Target, a phage tail protein: MALTEQERAVLLARLDEAREALHQMELGRAEISLSYNGESVTYAAANIGALRQYVRDLEAKLGLRRFARARSRGVIFG

Starting binder, a nanobody: QVQLVESGGGLVQAGGSLRLSCAASGYIFRIKVQGWFRQAPGKEREGVAAMFLRDGEELYADSVKGRFTISRDKGKNTVYLQMDSLKPEDTATYYCAAFYLTSSGKADGQWGQGTQVTVSS

Structure prediction before any mutation:
Amino acid sequence: MALTEQERAVLLARLDEAREALHQMELGRAEISLSYNGESVTYAAANIGALRQYVRDLEAKLGLRRFARARSRGVIFG
Amino acid sequence: QVQLVESGGGLVQAGGSLRLSCAASGYIFRIKVQGWFRQAPGKEREGVAAMFLRDGEELYADSVKGRFTISRDKGKNTVYLQMDSLKPEDTATYYCAAFYLTSSGKADGQWGQGTQVTVSS
């Protein structure tokens, strides 16, 4: 299904926020709340899997995703 | 409040390379994501690559995987798209875009004027 430009902008902005929240929780933050256009969801250890899935769902809807690129493999592993 | 100026398009033979540039100015500290989109005649505009400015994370469309690289120069507030191994199907108008979230949680964005990339076979 084709995205409108506005829908794409919303998804990208939400993906940025969700990625940061997930990062903070993986670093040990106990709770993070995200707001979705007037709704709020609180994530904690019990539902962090839902946040991970949300990130994946946003990427899928955008048709954009991360790819491992080999350029850092040899340098980092040294 | 944000102005985007893109450049670097042109005509190139299949297998060739181009580098697009997108300089951002104005109220740039609000920008969360900067990226590249493209639209061929009669087709929907599609995402090509995006960079999350907080941590530099890069996203790409499957169709450009391994051929295109998004990068930035923080000192010049400029994002680049290096396009290698170009194919005729990459022919499109390429748009730079910047996206941010308002305080009410609504998304907004700015688009460049577009730059044409034409890849001949």

Numbering is sequential along each chain, not by antibody convention. Structures and binding outcomes alike come from computed predictions, not measurements.

The target offers a helix running through Glu5, Ala9, Leu12, Asp16 and Arg19, and a basic loop from Gly63 to Arg69. The binder's CDR3 lies on the early turns of the helix, its CDR2 spans the later turns and the loop, and its framework touches both ends.

## R54Y and A107L

With R54Y and A107L introduced, predicted affinity falls. In the starting binder, Arg54 forms salt bridges with target Asp16 and Glu20, while Ala107 rests against target Ala9 and Val10. Tyrosine cannot supply that charge, but the mutant has no reliable pose, and either substitution could be responsible.

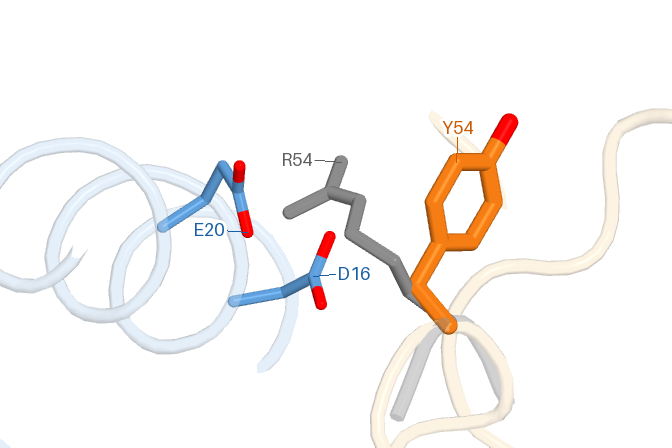
R54Y overlaid on the earlier pose near target Asp16 and Glu20, with the old side chain gray, the new one orange and target residues blue. These views use one predicted model apiece and draw its polar contacts as dashes; the text follows the consensus of the predictions, so the two can differ.

## A107M and D108S

With A107M and D108S installed in CDR3, the binder is predicted to be superior, and both carry forward. Met107 trades alanine's contacts, including a backbone hydrogen bond to target Gln6, for packing against target Leu12 and Ala13. Asp108 only grazes target Ala9, and Ser108 makes no lasting contact. The gain may reflect hydrophobic packing, the removed charge or both.

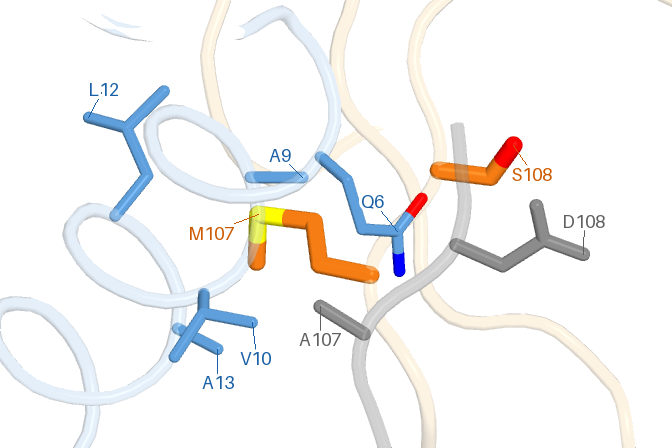
A107M and D108S with target Gln6, Ala9, Val10, Leu12 and Ala13.

## E57F and L59Q

E57F and L59Q alter CDR2, and the modelled grip loosens sharply. In the running best, Glu57 pairs with target Arg19 and Arg66, and Leu59 nestles against target Glu59, Leu64, Arg65 and Arg66. The mutant cannot be placed confidently, plausibly because it gives up both a complementary charge and a hydrophobic anchor.

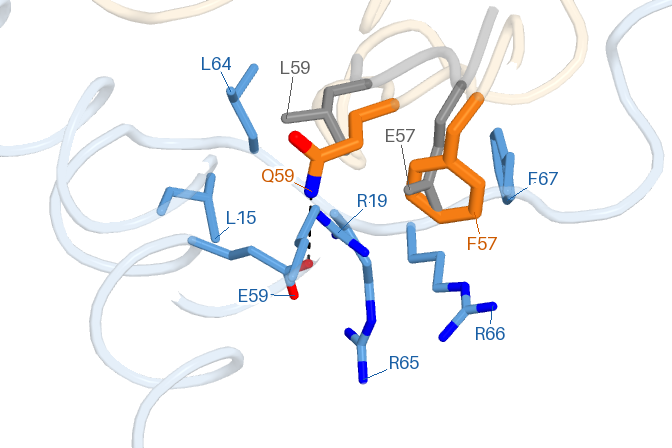
E57F and L59Q with target Arg19, Leu64, Arg65 and Arg66.

## F52N and L59V

Swapping in F52N and L59V is expected to leave a far weaker binder. Its Phe52 normally covers target Leu15, Asp16 and Arg19. Asparagine is smaller and polar, and valine has less reach than leucine, so packing probably suffers on both helix and loop, though the pose is uncertain.

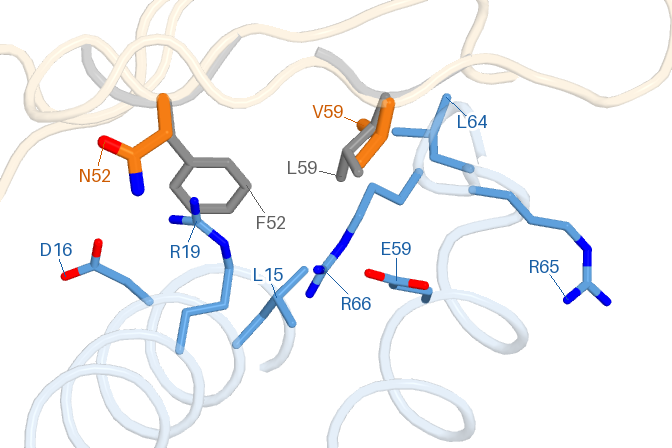
F52N and L59V overlaid on the earlier pose near target Leu15, Asp16, Arg19 and Leu64.

## E58D and M107P

With E58D and M107P in place, the binder is predicted to outbind the running best, and both are kept. Where Glu58 now only skims the target loop, Asp58 forms a salt bridge with target Arg69. Pro107 restores the backbone hydrogen bond to target Gln6 and sits against Ala9, Val10 and Ala13 of that helix. Binder Arg45 and Phe99 also regain contacts with target Arg8 and Ala9, respectively. Proline may hold CDR3 in a fitting shape, but neither substitution is tested alone.

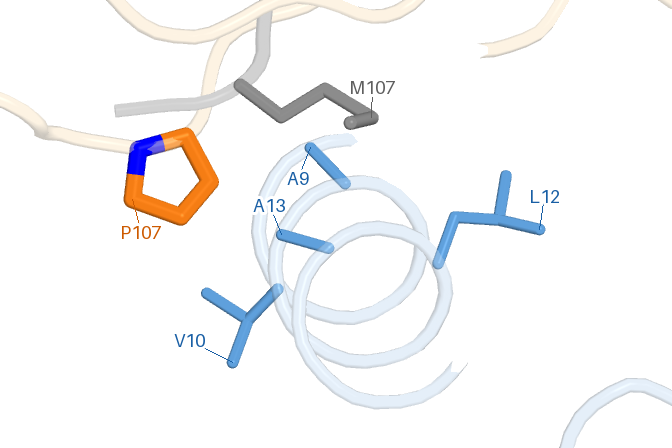
M107P with target Ala9, Val10, Leu12 and Ala13.

## R54Y and S108A

The R54Y and S108A form performs far worse than the running best in the prediction. No dependable pose emerges. Binder Ser108 only brushes target Ala9, so losing the salt bridge from Arg54 to target Glu20 seems the likelier cause.

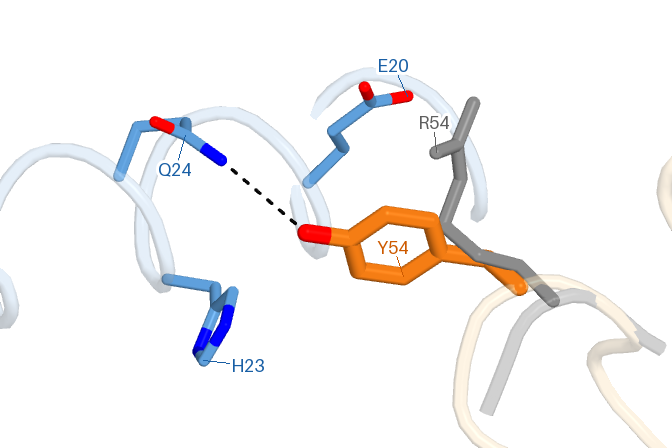
R54Y with target Glu20, His23 and Gln24.

## P107N

With P107N introduced, computed affinity drops steeply. Of proline's contacts, Asn107 keeps only target Ala13, and binder Phe99 loses touch with target Arg8. A regained salt bridge from binder Arg54 to target Asp16 does not compensate. A polar, more flexible residue seems ill suited to this nonpolar patch.

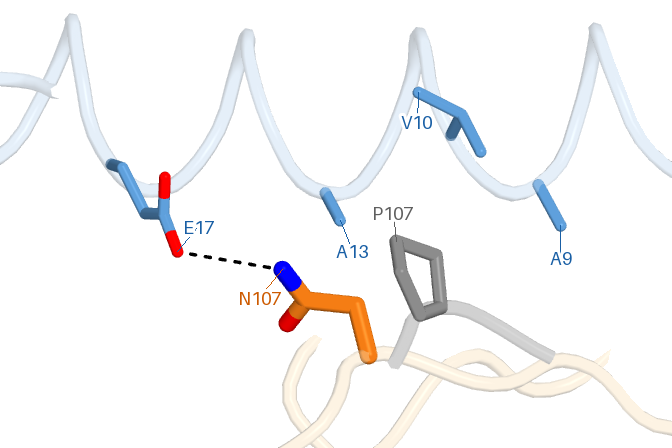
P107N with target Ala9, Val10, Ala13 and Glu17.

## F99Q

With F99Q installed, the binder is predicted to be greatly inferior. Phe99, in CDR3, lies across target Arg8, Ala9 and Leu12. The mutant's pose is unresolved, but glutamine probably cannot replace the ring's broad hydrophobic face.

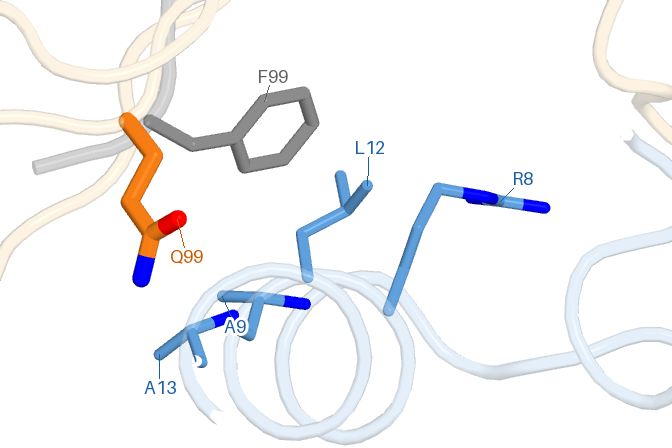
F99Q overlaid on the earlier pose near target Arg8, Ala9 and Leu12.

## L59T

L59T alters the binder, and its predicted grip slackens severely. No convincing pose remains. This lone substitution shows that binder Leu59 matters in itself, presumably because short, polar threonine cannot fill its space beside target Leu64.

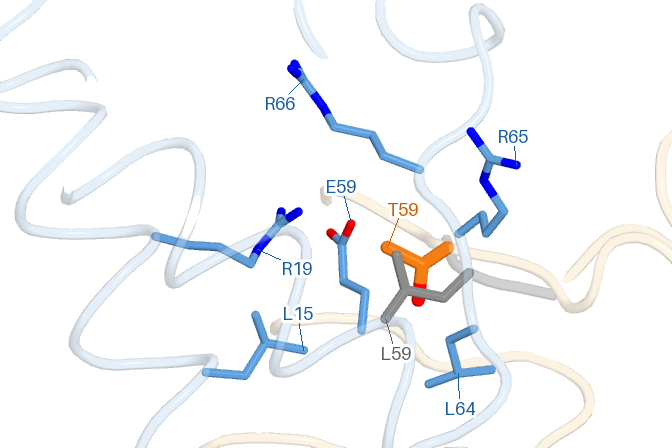
L59T with target Glu59, Leu64, Arg65 and Arg66.

## L59W and P107N

Swapping in L59W and P107N leaves a much weaker binder by prediction. Tryptophan may crowd the target loop, but there is no trustworthy pose to confirm it. Since P107N is already damaging alone, this mutant says little about bulk at binder position 59.

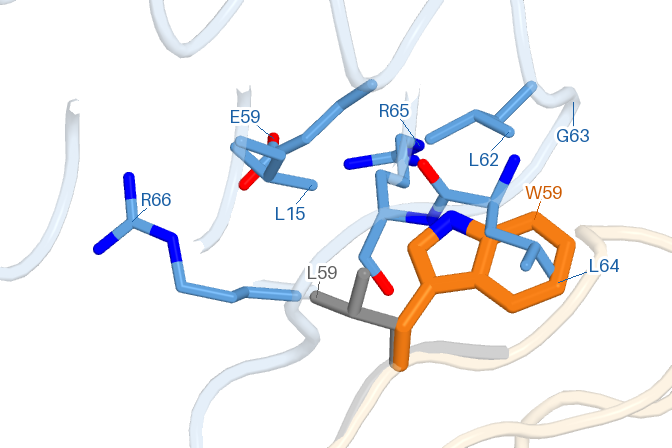
L59W overlaid on the earlier pose near target Leu15, Leu64, Arg65 and Arg66.

## E57Q and L59E

With E57Q and L59E in place, the binder is expected to fall far short of the running best. Its placement is uncertain. Gln57 lacks the charge that pairs with target Arg19 and Arg66, while the new glutamate would sit near the target's Leu64 and its own kind of charge at target Glu59. The acid apparently cannot simply move between these positions.

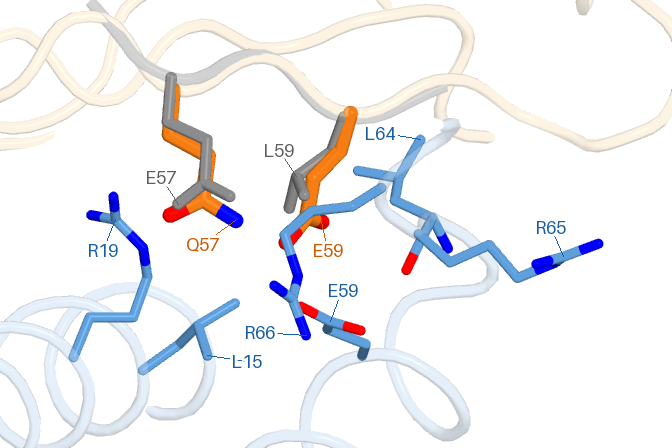
E57Q and L59E overlaid on the earlier pose near target Arg19, Glu59, Leu64 and Arg66.

## I28T and E57D

The I28T and E57D form is computed to perform on a par with the running best, and is not adopted. Position 28, in CDR1, makes no stable target contact either way. Asp57 keeps the packing and salt bridges with target Arg19 and Arg66, suggesting that charge matters more than length here.

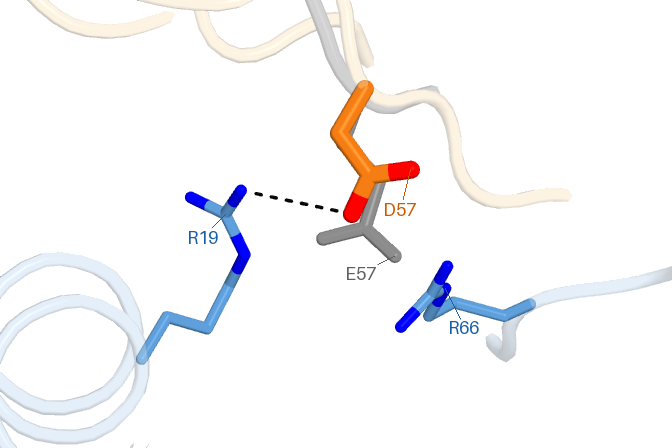
E57D with target Arg19 and Arg66.

## R54W and P107L

With R54W and P107L introduced, predicted affinity plunges. Tryptophan removes the charge facing target Glu20, and leucine replaces the compact ring against target Ala9 and Val10. Both could hurt, and the mutant yields no reliable pose to distinguish them.

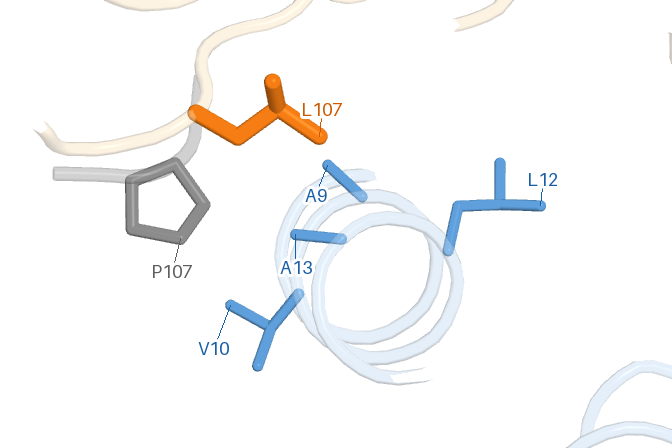
P107L with target Ala9, Val10, Leu12 and Ala13.

## V33D

With V33D installed, the modelled binder proves far inferior. Val33, in CDR1, touches target Leu12 only lightly, so its contacts do not explain a loss this large. The pose is unresolved, but burying a charge beside that leucine and near target Asp16 could be costly.

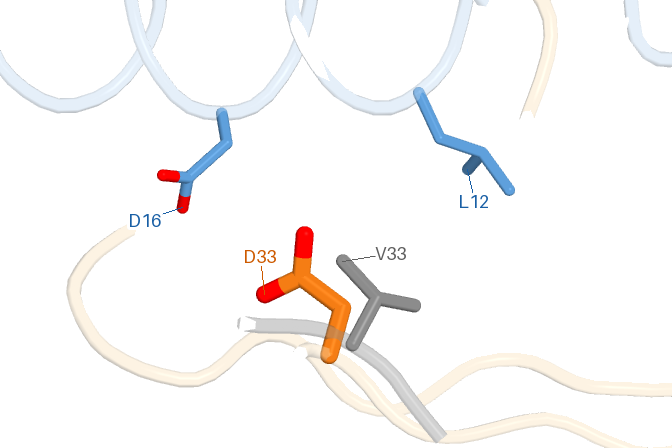
V33D overlaid on the earlier pose near target Leu12 and Asp16.

## D55F

D55F alters CDR2, and the predicted grip stays about as it is. Asp55's salt bridge with target Arg19 gives way to ring packing against target Arg19, Glu20 and His23. Binder Glu57 and Asp58 also lose salt bridges, to target Arg19 and Arg69 respectively. Gains and losses seem to cancel, and the running best keeps Asp55.

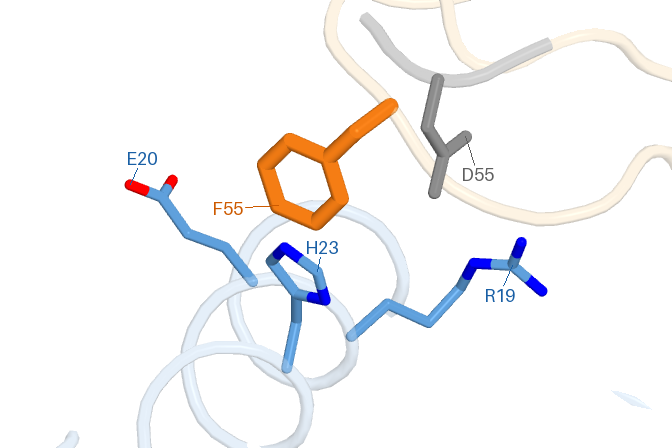
D55F with target Arg19, Glu20 and His23.

## K32Y

Swapping in K32Y is predicted to give a stronger binder, which becomes the running best. Lys32, in CDR1, scarcely reaches target Asp16. Tyr32 lies along target Leu12, Ala13 and Asp16 and hydrogen bonds to the backbone of target Ala9, so both ring and hydroxyl probably contribute. Binder Val33 settles against target Leu12 and binder Arg54 regains target Asp16, although binder Trp111 loses a hydrogen bond to target Glu5.

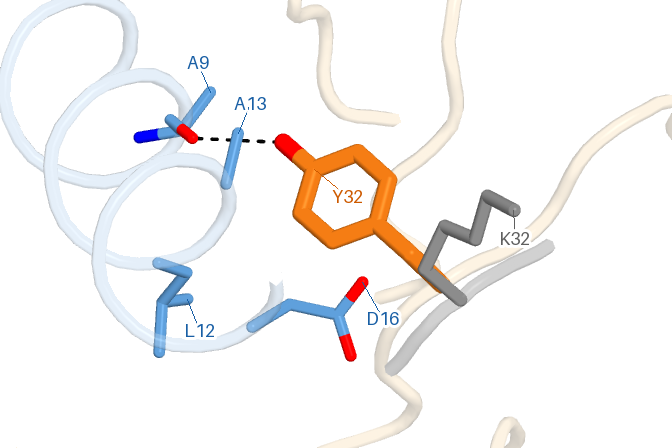
K32Y with target Ala9, Leu12, Ala13 and Asp16.

## F52E and D55W

With F52E and D55W in place, the binder is predicted to underperform the running best by a wide margin. Glu52 still touches target Leu15 and gains a salt bridge with target Arg19, but loses phenylalanine's contact with target Asp16. Trp55 exchanges a salt bridge for packing against target Arg19, Glu20 and His23, much as the tolerated Phe55 does. That points to losing Phe52 as the likelier cause, without isolating it.

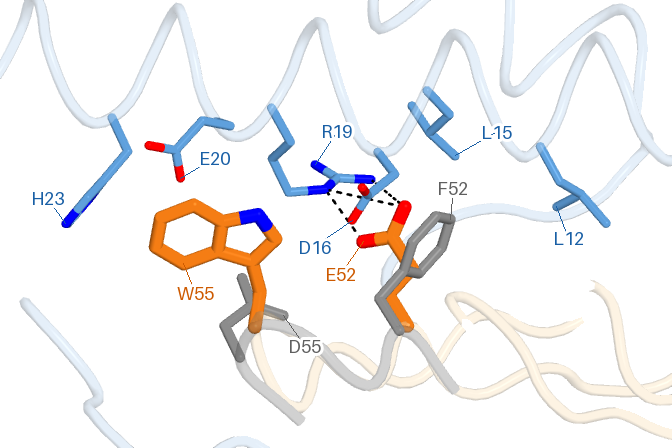
F52E and D55W with target Leu15, Asp16, Arg19, Glu20 and His23.

## The resulting design

The best design carries K32Y, E58D, A107P and D108S, and is predicted to bind far better than the starting nanobody, with a confidently modelled interface.

Its sequence: QVQLVESGGGLVQAGGSLRLSCAASGYIFRIYVQGWFRQAPGKEREGVAAMFLRDGEDLYADSVKGRFTISRDKGKNTVYLQMDSLKPEDTATYYCAAFYLTSSGKPSGQWGQGTQVTVSS

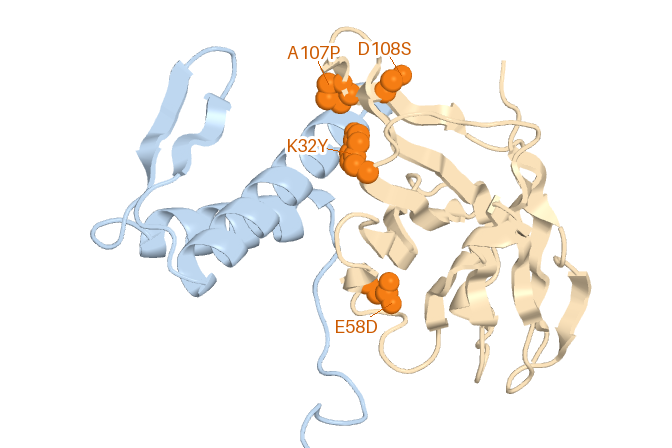
The whole final complex, with the target pale blue, the binder pale orange and side chains that differ from the start as orange spheres.

## What the target wants

The predictions favor hydrophobic cover along the target helix from Ala9 to Asp16: tyrosine at binder position 32, phenylalanine at 52 and 99, valine at 33 and proline at 107. Against the target loop they favor leucine at 59. Single substitutions support all of these except Phe52.

Around this core they favor complementary charges, with binder Arg54 facing target Asp16 and Glu20, and either acid at binder position 57 facing target Arg19 and Arg66, though that evidence comes from paired substitutions. Binder position 55 accepts aspartate or phenylalanine, and the separate value of binder Asp58 and Ser108 is unknown.

In the binder, the predictions argue against polar replacements at 59, 99 and 107 and an acid at 33. They probably also disfavor a polar residue at 52, an aromatic at 54 and a neutral residue at 57.